The target was a DUF6916 domain-containing protein from an unclassified Sphingomonas, possibly a single domain of it: MTVKFELTTFAPHVGTVFEATAHGYDEVLTLVEARPSRRAIEGADGQPFSLLLQGRRTDLYFNSGLVTLHHAVLGTMELAISPLGPRPDGTFEYQIVFN

The starting binder was a 120-residue nanobody: QVQLQESGGGLVQPGGSLRLSCAASGSNVEFWREGWYRQAPGKQREQVATINSGGITNYADSVKGRFTISRDNAKNTVYLQMNSLKPEDTAVYYCNAGHPESPLITMISWGQGTQVTVSS

The two are predicted to dock like this:
């Protein structure tokens, strides 16, 4: 059974971590923010929203693409992630967009 | 294996200049983003300057107008020109560079660092 994802699915979990895996590499992503999107997307049911996540590694980052995320409460999901760029400490920020 | 080697550090008086170089071993590796970082004793590492594949640069506020990052793609070398140096610029300076591992993963290599000391 696929869980439908809404802003309220993630908002209680700000500050918690997702274990991300792709292509044999892993990262620990902290959910920093969950917020409604300012753009409406034609044909979408419900409210669009986005997640801001922060990685911990300084020796790699994930390019745009599909990653597997594991969360202690929300379980396992496959979502498209996009890098937003490095922070001053060399870790990367990421965005996940839901339409 | 990709290795980055910094050079050009040293001791300089306030107001002086240094140019740091970061050369990649293997010379044929294309980098998408290079950067200079520094770490002073007892402080967290901080970003100093970055340059992307399109030549777009960014600088920390503390170095704007004094430092310039540049790249020579033919030599796979990135430079940091540091002018008007101040004692607070004293740190170990590191370069890094991102290179593709796969369509989904970019690996980041770090140099071992070069010491810059600014004192009278």
């Amino acid at each position: 059974m696929t869980v439908k994802f809404e802003l309220t699915t993630f908002a209680p979990h700000v500050g918690t971590v997702f274990e991300a895996t792709a292509h044999g590499y892993d990262e620990v992503l902290t959910l920093v923010e969950a917020r409604p999107s300012r753009r409406a997307i034609e044909g979408a049911d419900g409210q669009p929203f986005s997640l801001l996540l922060q990685g911990r590694r300084t020796d790699l980052y994930f390019n745009s693409g599909l990653v597997t995320l594991h969360h202690a409460v929300l379980g396992t999901m496959e979502l498209a992630i996009s890098p937003l760029g490095p922070r001053p400490d060399g870790t990367f920020e990421y965005q996940i967009v839901f339409n | 294996q990709v290795q980055l080697q910094e050079s050009g550090g040293g001791l300089v008086q306030p107001g002086g200049s240094l140019r740091l170089s970061c050369a990649a071993s293997g010379s044929n590796v294309e980098f998408w983003r290079e950067g200079w970082y520094r770490q002073a004793p007892g402080k967290q590492r901080e970003q100093v300057a970055t340059i992307n594949s399109g030549g777009i640069t960014n600088y920390a506020d503390s170095v704007k107008g004094r430092f310039t990052i540049s790249r020579d793609n033919a030599k796979n070398t990135v430079y940091l020109q540091m002018n008007s140096l101040k004692p607070e610029d004293t740190a170990v300076y590191y370069c890094n560079a991102g290179h593709p591992e796969s369509p989904l993963i970019t690996m980041i290599s770090w140099g071992q660092g070069t010491q810059v000391t600014v004192s009278s």

The site centred on the target's strand from Leu60 to Phe62, its flanking loops and nearby Tyr25. The nanobody's CDR3 lay alongside, with Leu104, Thr106 and Ile108 forming backbone-to-backbone hydrogen bonds to target Asn63, Tyr61 and Asp59, respectively. Residues are numbered sequentially along each chain, not by an antibody scheme.

All structures and changes in binding were predicted by computation, and none was measured. Each mutant was built from and compared with the best design so far, called the template.

## Mutant 1

Combining p.Ser102Tyr, p.Ile105Trp and p.Ile108Leu gave a far lower predicted affinity. In the template, Ser102 grazed target His23 and Asn63, Ile105 rested against Tyr25 and Phe62, and Ile108 contacted Thr58 through Tyr61 and Phe92. The mutant could not be placed reliably. The new rings may have crowded the interface, but no mutation could be singled out.

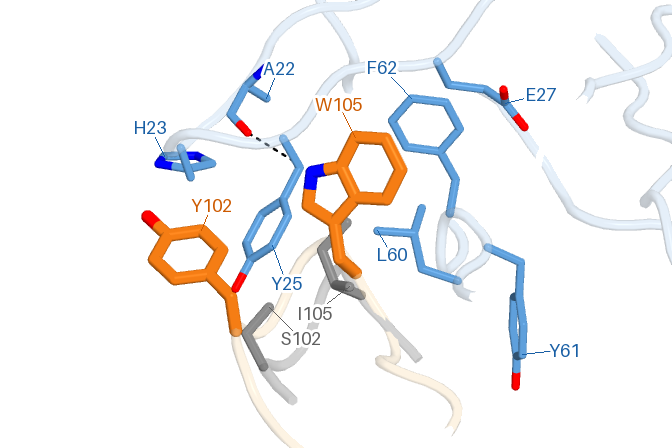
Binder p.Ile105Trp and p.Ser102Tyr near target His23, Tyr25 and Phe62, with old side chains gray, new ones orange and target residues blue. Only one of the repeated predictions is pictured each time, with dashes for its possible hydrogen bonds; the text follows the consensus of the predictions, so the two can differ.

## Mutant 2

The predicted effect of p.Ile108Val was neutral. Valine, one carbon smaller, lost the packing against target Thr58 and Leu60 but kept the backbone bond to Asp59 and the contacts with Tyr61 and Phe92. The extra carbon apparently mattered little, and the template stood.

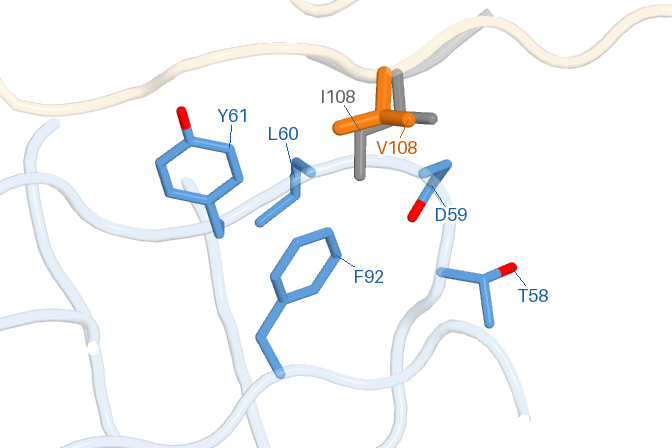
Binder p.Ile108Val beside target Asp59, Tyr61 and Phe92.

## Mutant 3

With p.Pro103Glu, predicted affinity was essentially unchanged, and the mutation was not kept. Both residues made a backbone hydrogen bond to target Asn63, an interaction that need not depend on the side chain.

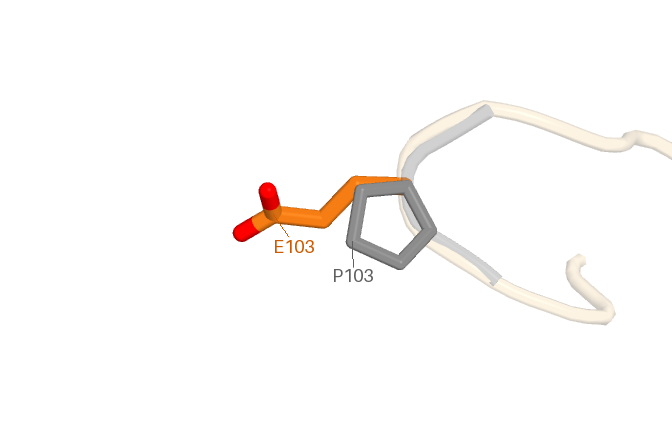
Binder p.Pro103Glu, with no target residue near enough to draw.

## Mutant 4

Together, p.Glu101Ala, p.Thr106Ala and p.Ile108Val had a negative predicted effect. The alanines removed hydrogen bonds from Glu101 to target Tyr25 and from Thr106 to target Asn63, while Val108 kept most of isoleucine's contacts. Binder Pro103 and Trp110 also lost hydrogen bonds, though some packing appeared elsewhere. Since Val108 alone had been neutral, the alanines were the likelier cause.

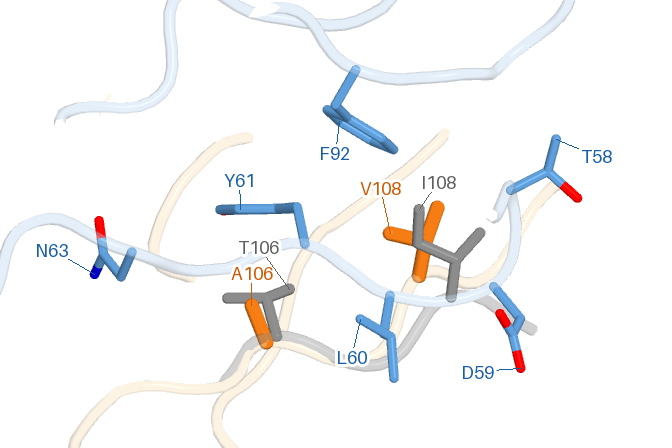
Binder p.Ile108Val and p.Thr106Ala with target Asp59, Tyr61, Asn63 and Phe92.

## Mutant 5

The single mutation p.Met107Trp lowered predicted affinity. Methionine had lain against target Tyr25 and Leu60, whereas tryptophan yielded no dependable model of the complex. A large, rigid ring may not have fitted where a flexible chain did.

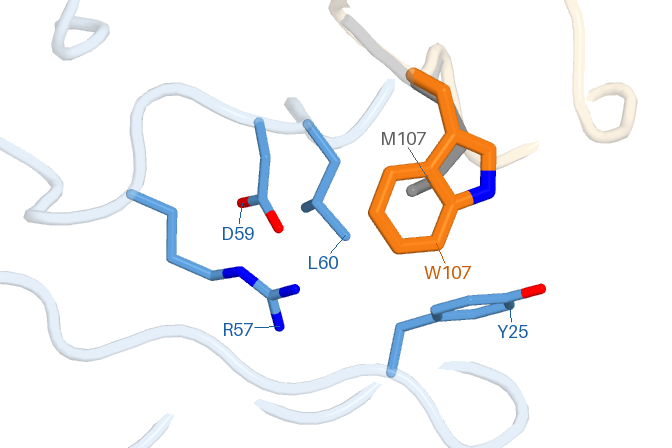
Binder p.Met107Trp near target Tyr25, Asp59 and Leu60.

## Mutant 6

In CDR1, p.Phe31Ile left predicted affinity about the same. Neither residue touched the target consistently, and the template was retained.

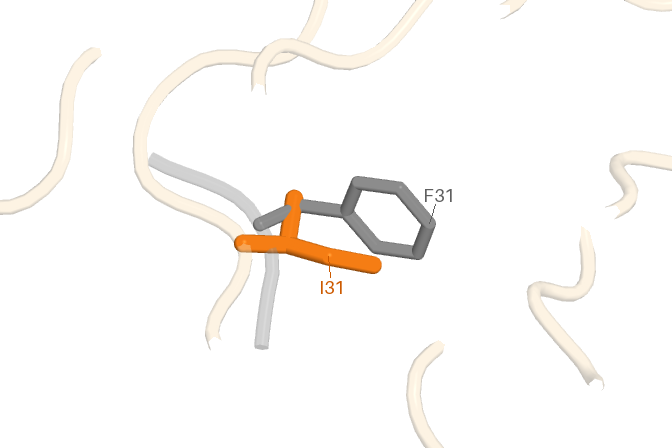
Binder p.Phe31Ile, with no target residue within drawing range.

## Mutant 7

The pair p.Thr106Leu and p.Met107Tyr had a strongly negative predicted effect, and the binding arrangement became uncertain. Leucine lacked a hydroxyl to reproduce threonine's hydrogen bond to target Asn63. Tyrosine, like tryptophan before it, replaced the methionine beside target Tyr25 and Leu60 with a bulky ring. Either change could have contributed.

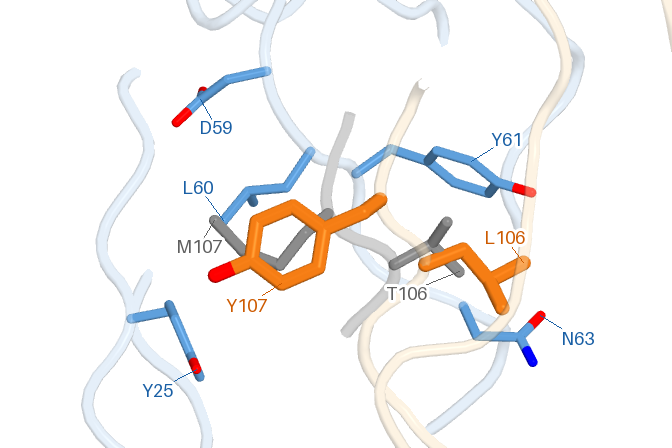
Binder p.Thr106Leu and p.Met107Tyr with target Tyr25, Leu60, Tyr61 and Asn63.

## Mutant 8

After p.Leu104Tyr, p.Ile105Gly and p.Ile108Tyr, predicted affinity was lower. No trustworthy complex emerged, so the cause was unclear. Glycine removed the side chain that had met target Tyr25 and Phe62, and the tyrosines added bulk at two positions that had paired with the target's backbone.

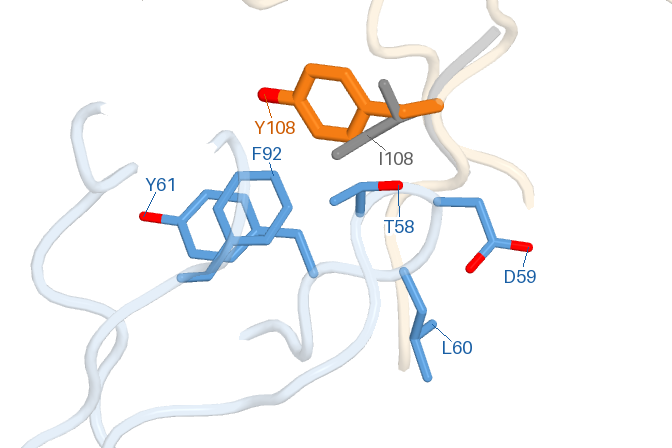
Binder p.Ile108Tyr beside target Asp59, Tyr61 and Phe92.

## Mutant 9

Introducing p.Pro103Glu, p.Leu104Met and p.Ile108Val gave a higher predicted affinity, and all three entered the template. Leu104 had offered only its backbone bond to target Asn63. Methionine kept that bond and packed against Ala22, His23 and Phe62 through Gly65, while binder Ser102 gained a hydrogen bond to His23.

The other two mutations had each been neutral alone, which pointed to Met104, although it was not tested separately. Its unbranched, flexible chain could plausibly reach surface that leucine missed.

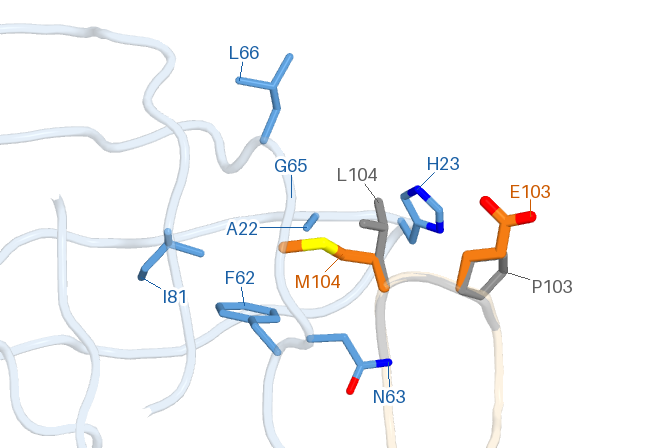
Binder p.Leu104Met and p.Pro103Glu with target Ala22, His23, Phe62, Asn63 and Gly65.

## Mutant 10

For p.Gly98Ala with p.Met107Leu, the predicted effect was positive, and both were carried forward. Position 98 had no stable target contact before or after, and Leu107 kept target Leu60 but lost Tyr25. Binder Gln47 gained packing against Pro88, Ser102 traded its His23 bond for a backbone bond to Asn63, and Val108 lost contact with Leu60. Alanine may have stiffened CDR3, but the contacts offered no clear explanation.

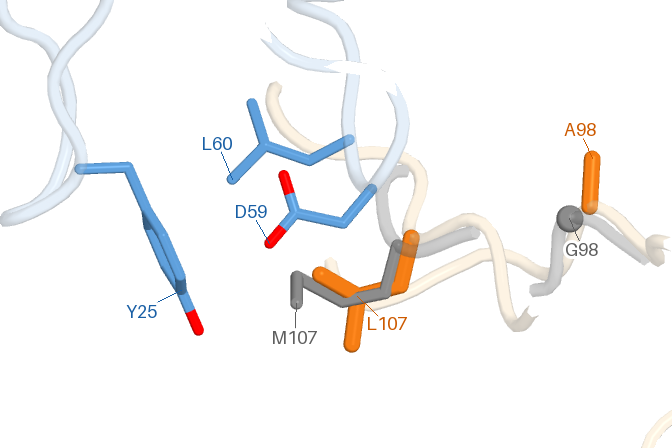
Binder p.Met107Leu and p.Gly98Ala with target Tyr25, Asp59 and Leu60.

## Mutant 11

With p.Ser102Pro, p.Glu103Asp and p.Leu107Ile, predicted affinity was much lower. Positions 102 and 103 both lost their backbone bonds to target Asn63, and Ile107 only brushed Asp59 and Leu60. Binder Glu101 also lost its bond to Tyr25, and Met104 its packing against Phe62 and Ser64. Such widespread losses suggested a distorted loop, perhaps from proline's restricted backbone.

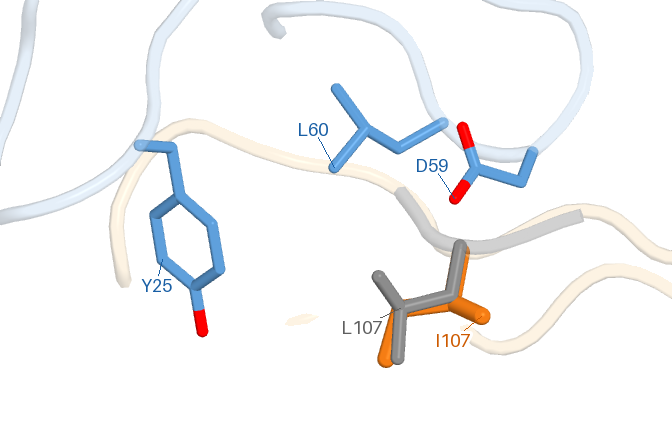
Binder p.Leu107Ile near target Tyr25, Asp59 and Leu60.

## Mutant 12

On its own, p.Trp32Tyr had a positive predicted effect and joined the template. Both aromatic residues made only glancing contact with target Tyr61, so the contacts did not explain this gain in CDR1.

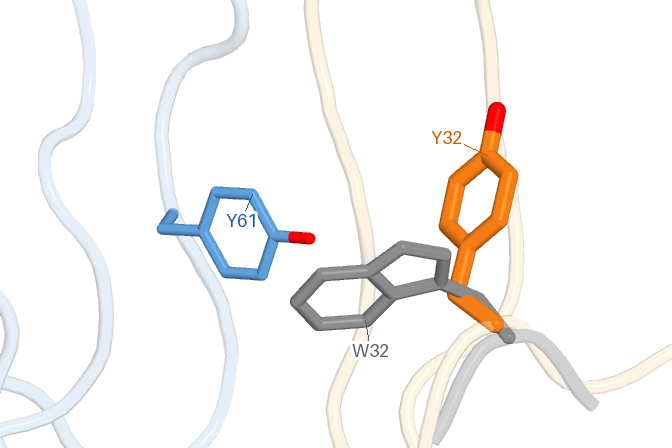
Binder p.Trp32Tyr beside target Tyr61.

## Mutant 13

The combination of p.Glu34Thr, p.Gly54Asp and p.Thr106Val sharply lowered predicted affinity. Valine retained the interactions with target Tyr61 and replaced the hydrogen bond to Asn63 with packing. Positions 34 and 54 made no lasting target contact in either form, yet the framework contacts shifted. Binder Gln47 lost target Pro88, Arg45 engaged it instead, and Trp110 stopped packing against Thr58. The contribution of each mutation was unresolved.

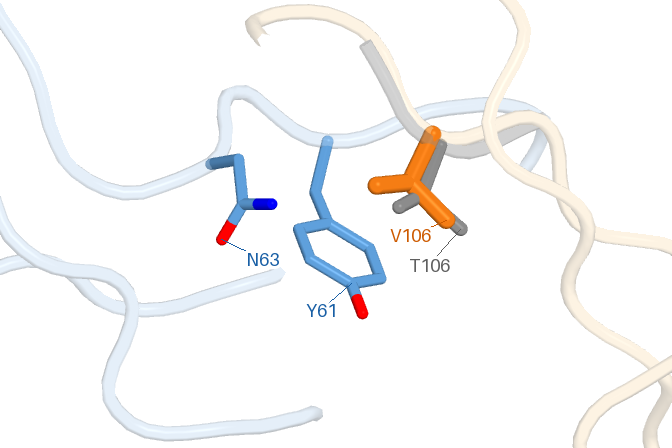
Binder p.Thr106Val with target Tyr61 and Asn63.

## Mutant 14

For p.Leu107Glu, the predicted effect was neutral, so leucine stayed. Glutamate gave up the packing against target Leu60, merely skimming it and Asp59. Binder Ile105 picked up contact with Leu60, possibly compensating.

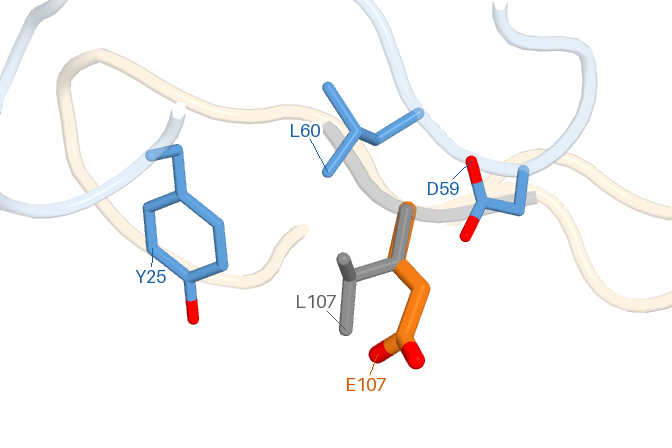
Binder p.Leu107Glu near target Tyr25, Asp59 and Leu60.

## Mutant 15

The set p.Glu101Asp, p.Thr106Ser and p.Leu107Pro had a large negative predicted effect and left no reliable bound structure. In the template, these positions engaged target Tyr25, Leu60, Tyr61 and Asn63. Proline suits extended strands poorly and may have disrupted the backbone pairing on either side, though the two smaller side chains could also have contributed.

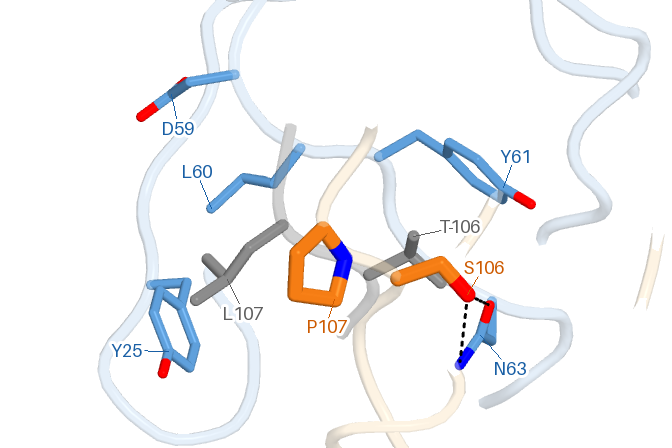
Binder p.Thr106Ser and p.Leu107Pro with target Asp59, Leu60, Tyr61 and Asn63.

## Mutant 16

With p.Glu101Leu, p.Ser102Asn and p.Thr106Val, predicted affinity was higher, and all three were adopted. Leu101 packed against target Tyr25 and Val106 against Asn63, each in place of a hydrogen bond, while the backbone bond to Tyr61 survived. Asn102 only grazed His23, and positions 102 and 103 lost their bonds to Asn63, but binder Ile105 gained contact with His23.

Nonpolar packing may have outweighed hydrogen bonds for which water competes. Val106 had also appeared in mutant 13, suggesting that the loss there involved the accompanying mutations.

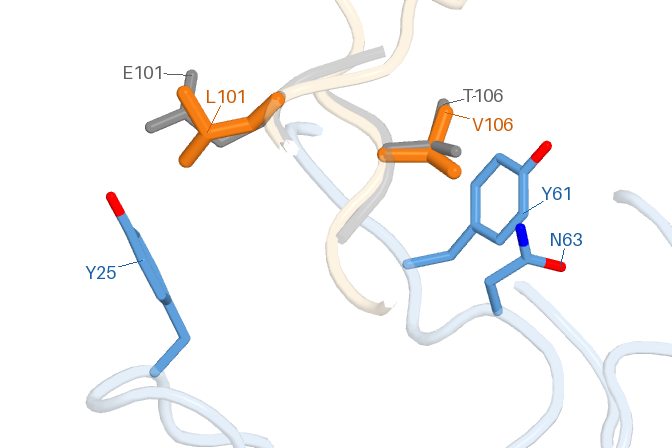
Binder p.Thr106Val and p.Glu101Leu with target Tyr25, Tyr61 and Asn63.

## The final design

Mutant 16 was the best overall, with a predicted affinity far higher than the starting binder's and a confidently modelled interface: QVQLQESGGGLVQPGGSLRLSCAASGSNVEFYREGWYRQAPGKQREQVATINSGGITNYADSVKGRFTISRDNAKNTVYLQMNSLKPEDTAVYYCNAAHPLNEMIVLVSWGQGTQVTVSS

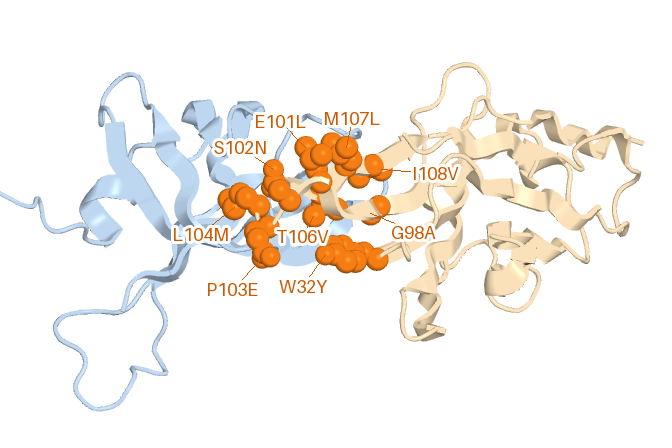
The final complex, with the target pale blue, the binder pale orange and side chains differing from the start as orange spheres.

The predictions favored a CDR3 whose backbone paired with target Asn63, Tyr61 and Asp59 through binder positions 104, 106 and 108. Moderately sized, mostly nonpolar side chains suited this arrangement: flexible methionine at 104 toward target Ala22, His23 and Phe62, isoleucine at 105 against Tyr25 and Phe62, and valine or isoleucine at 108 against Tyr61 and Phe92. Position 106 accepted a small branched residue, threonine or valine, and the best design combined valine there with Leu101 against target Tyr25.

Around this core, binder Arg33, Tyr37, Gln47 and Trp110 met target Pro86, Gly90, Pro88 and Thr58, respectively. Binder Tyr32 and the pair Ala98 and Leu107 were favored for less evident reasons, and position 107 also tolerated glutamate.

The predictions argued most directly against tryptophan at 107. Less certainly, because these changes came in combinations, they disfavored other aromatic substitutions at 104, 105, 107 and 108, proline at 102 or 107, trimming 101, 105 or 106 to very small residues, and Thr34 with Asp54.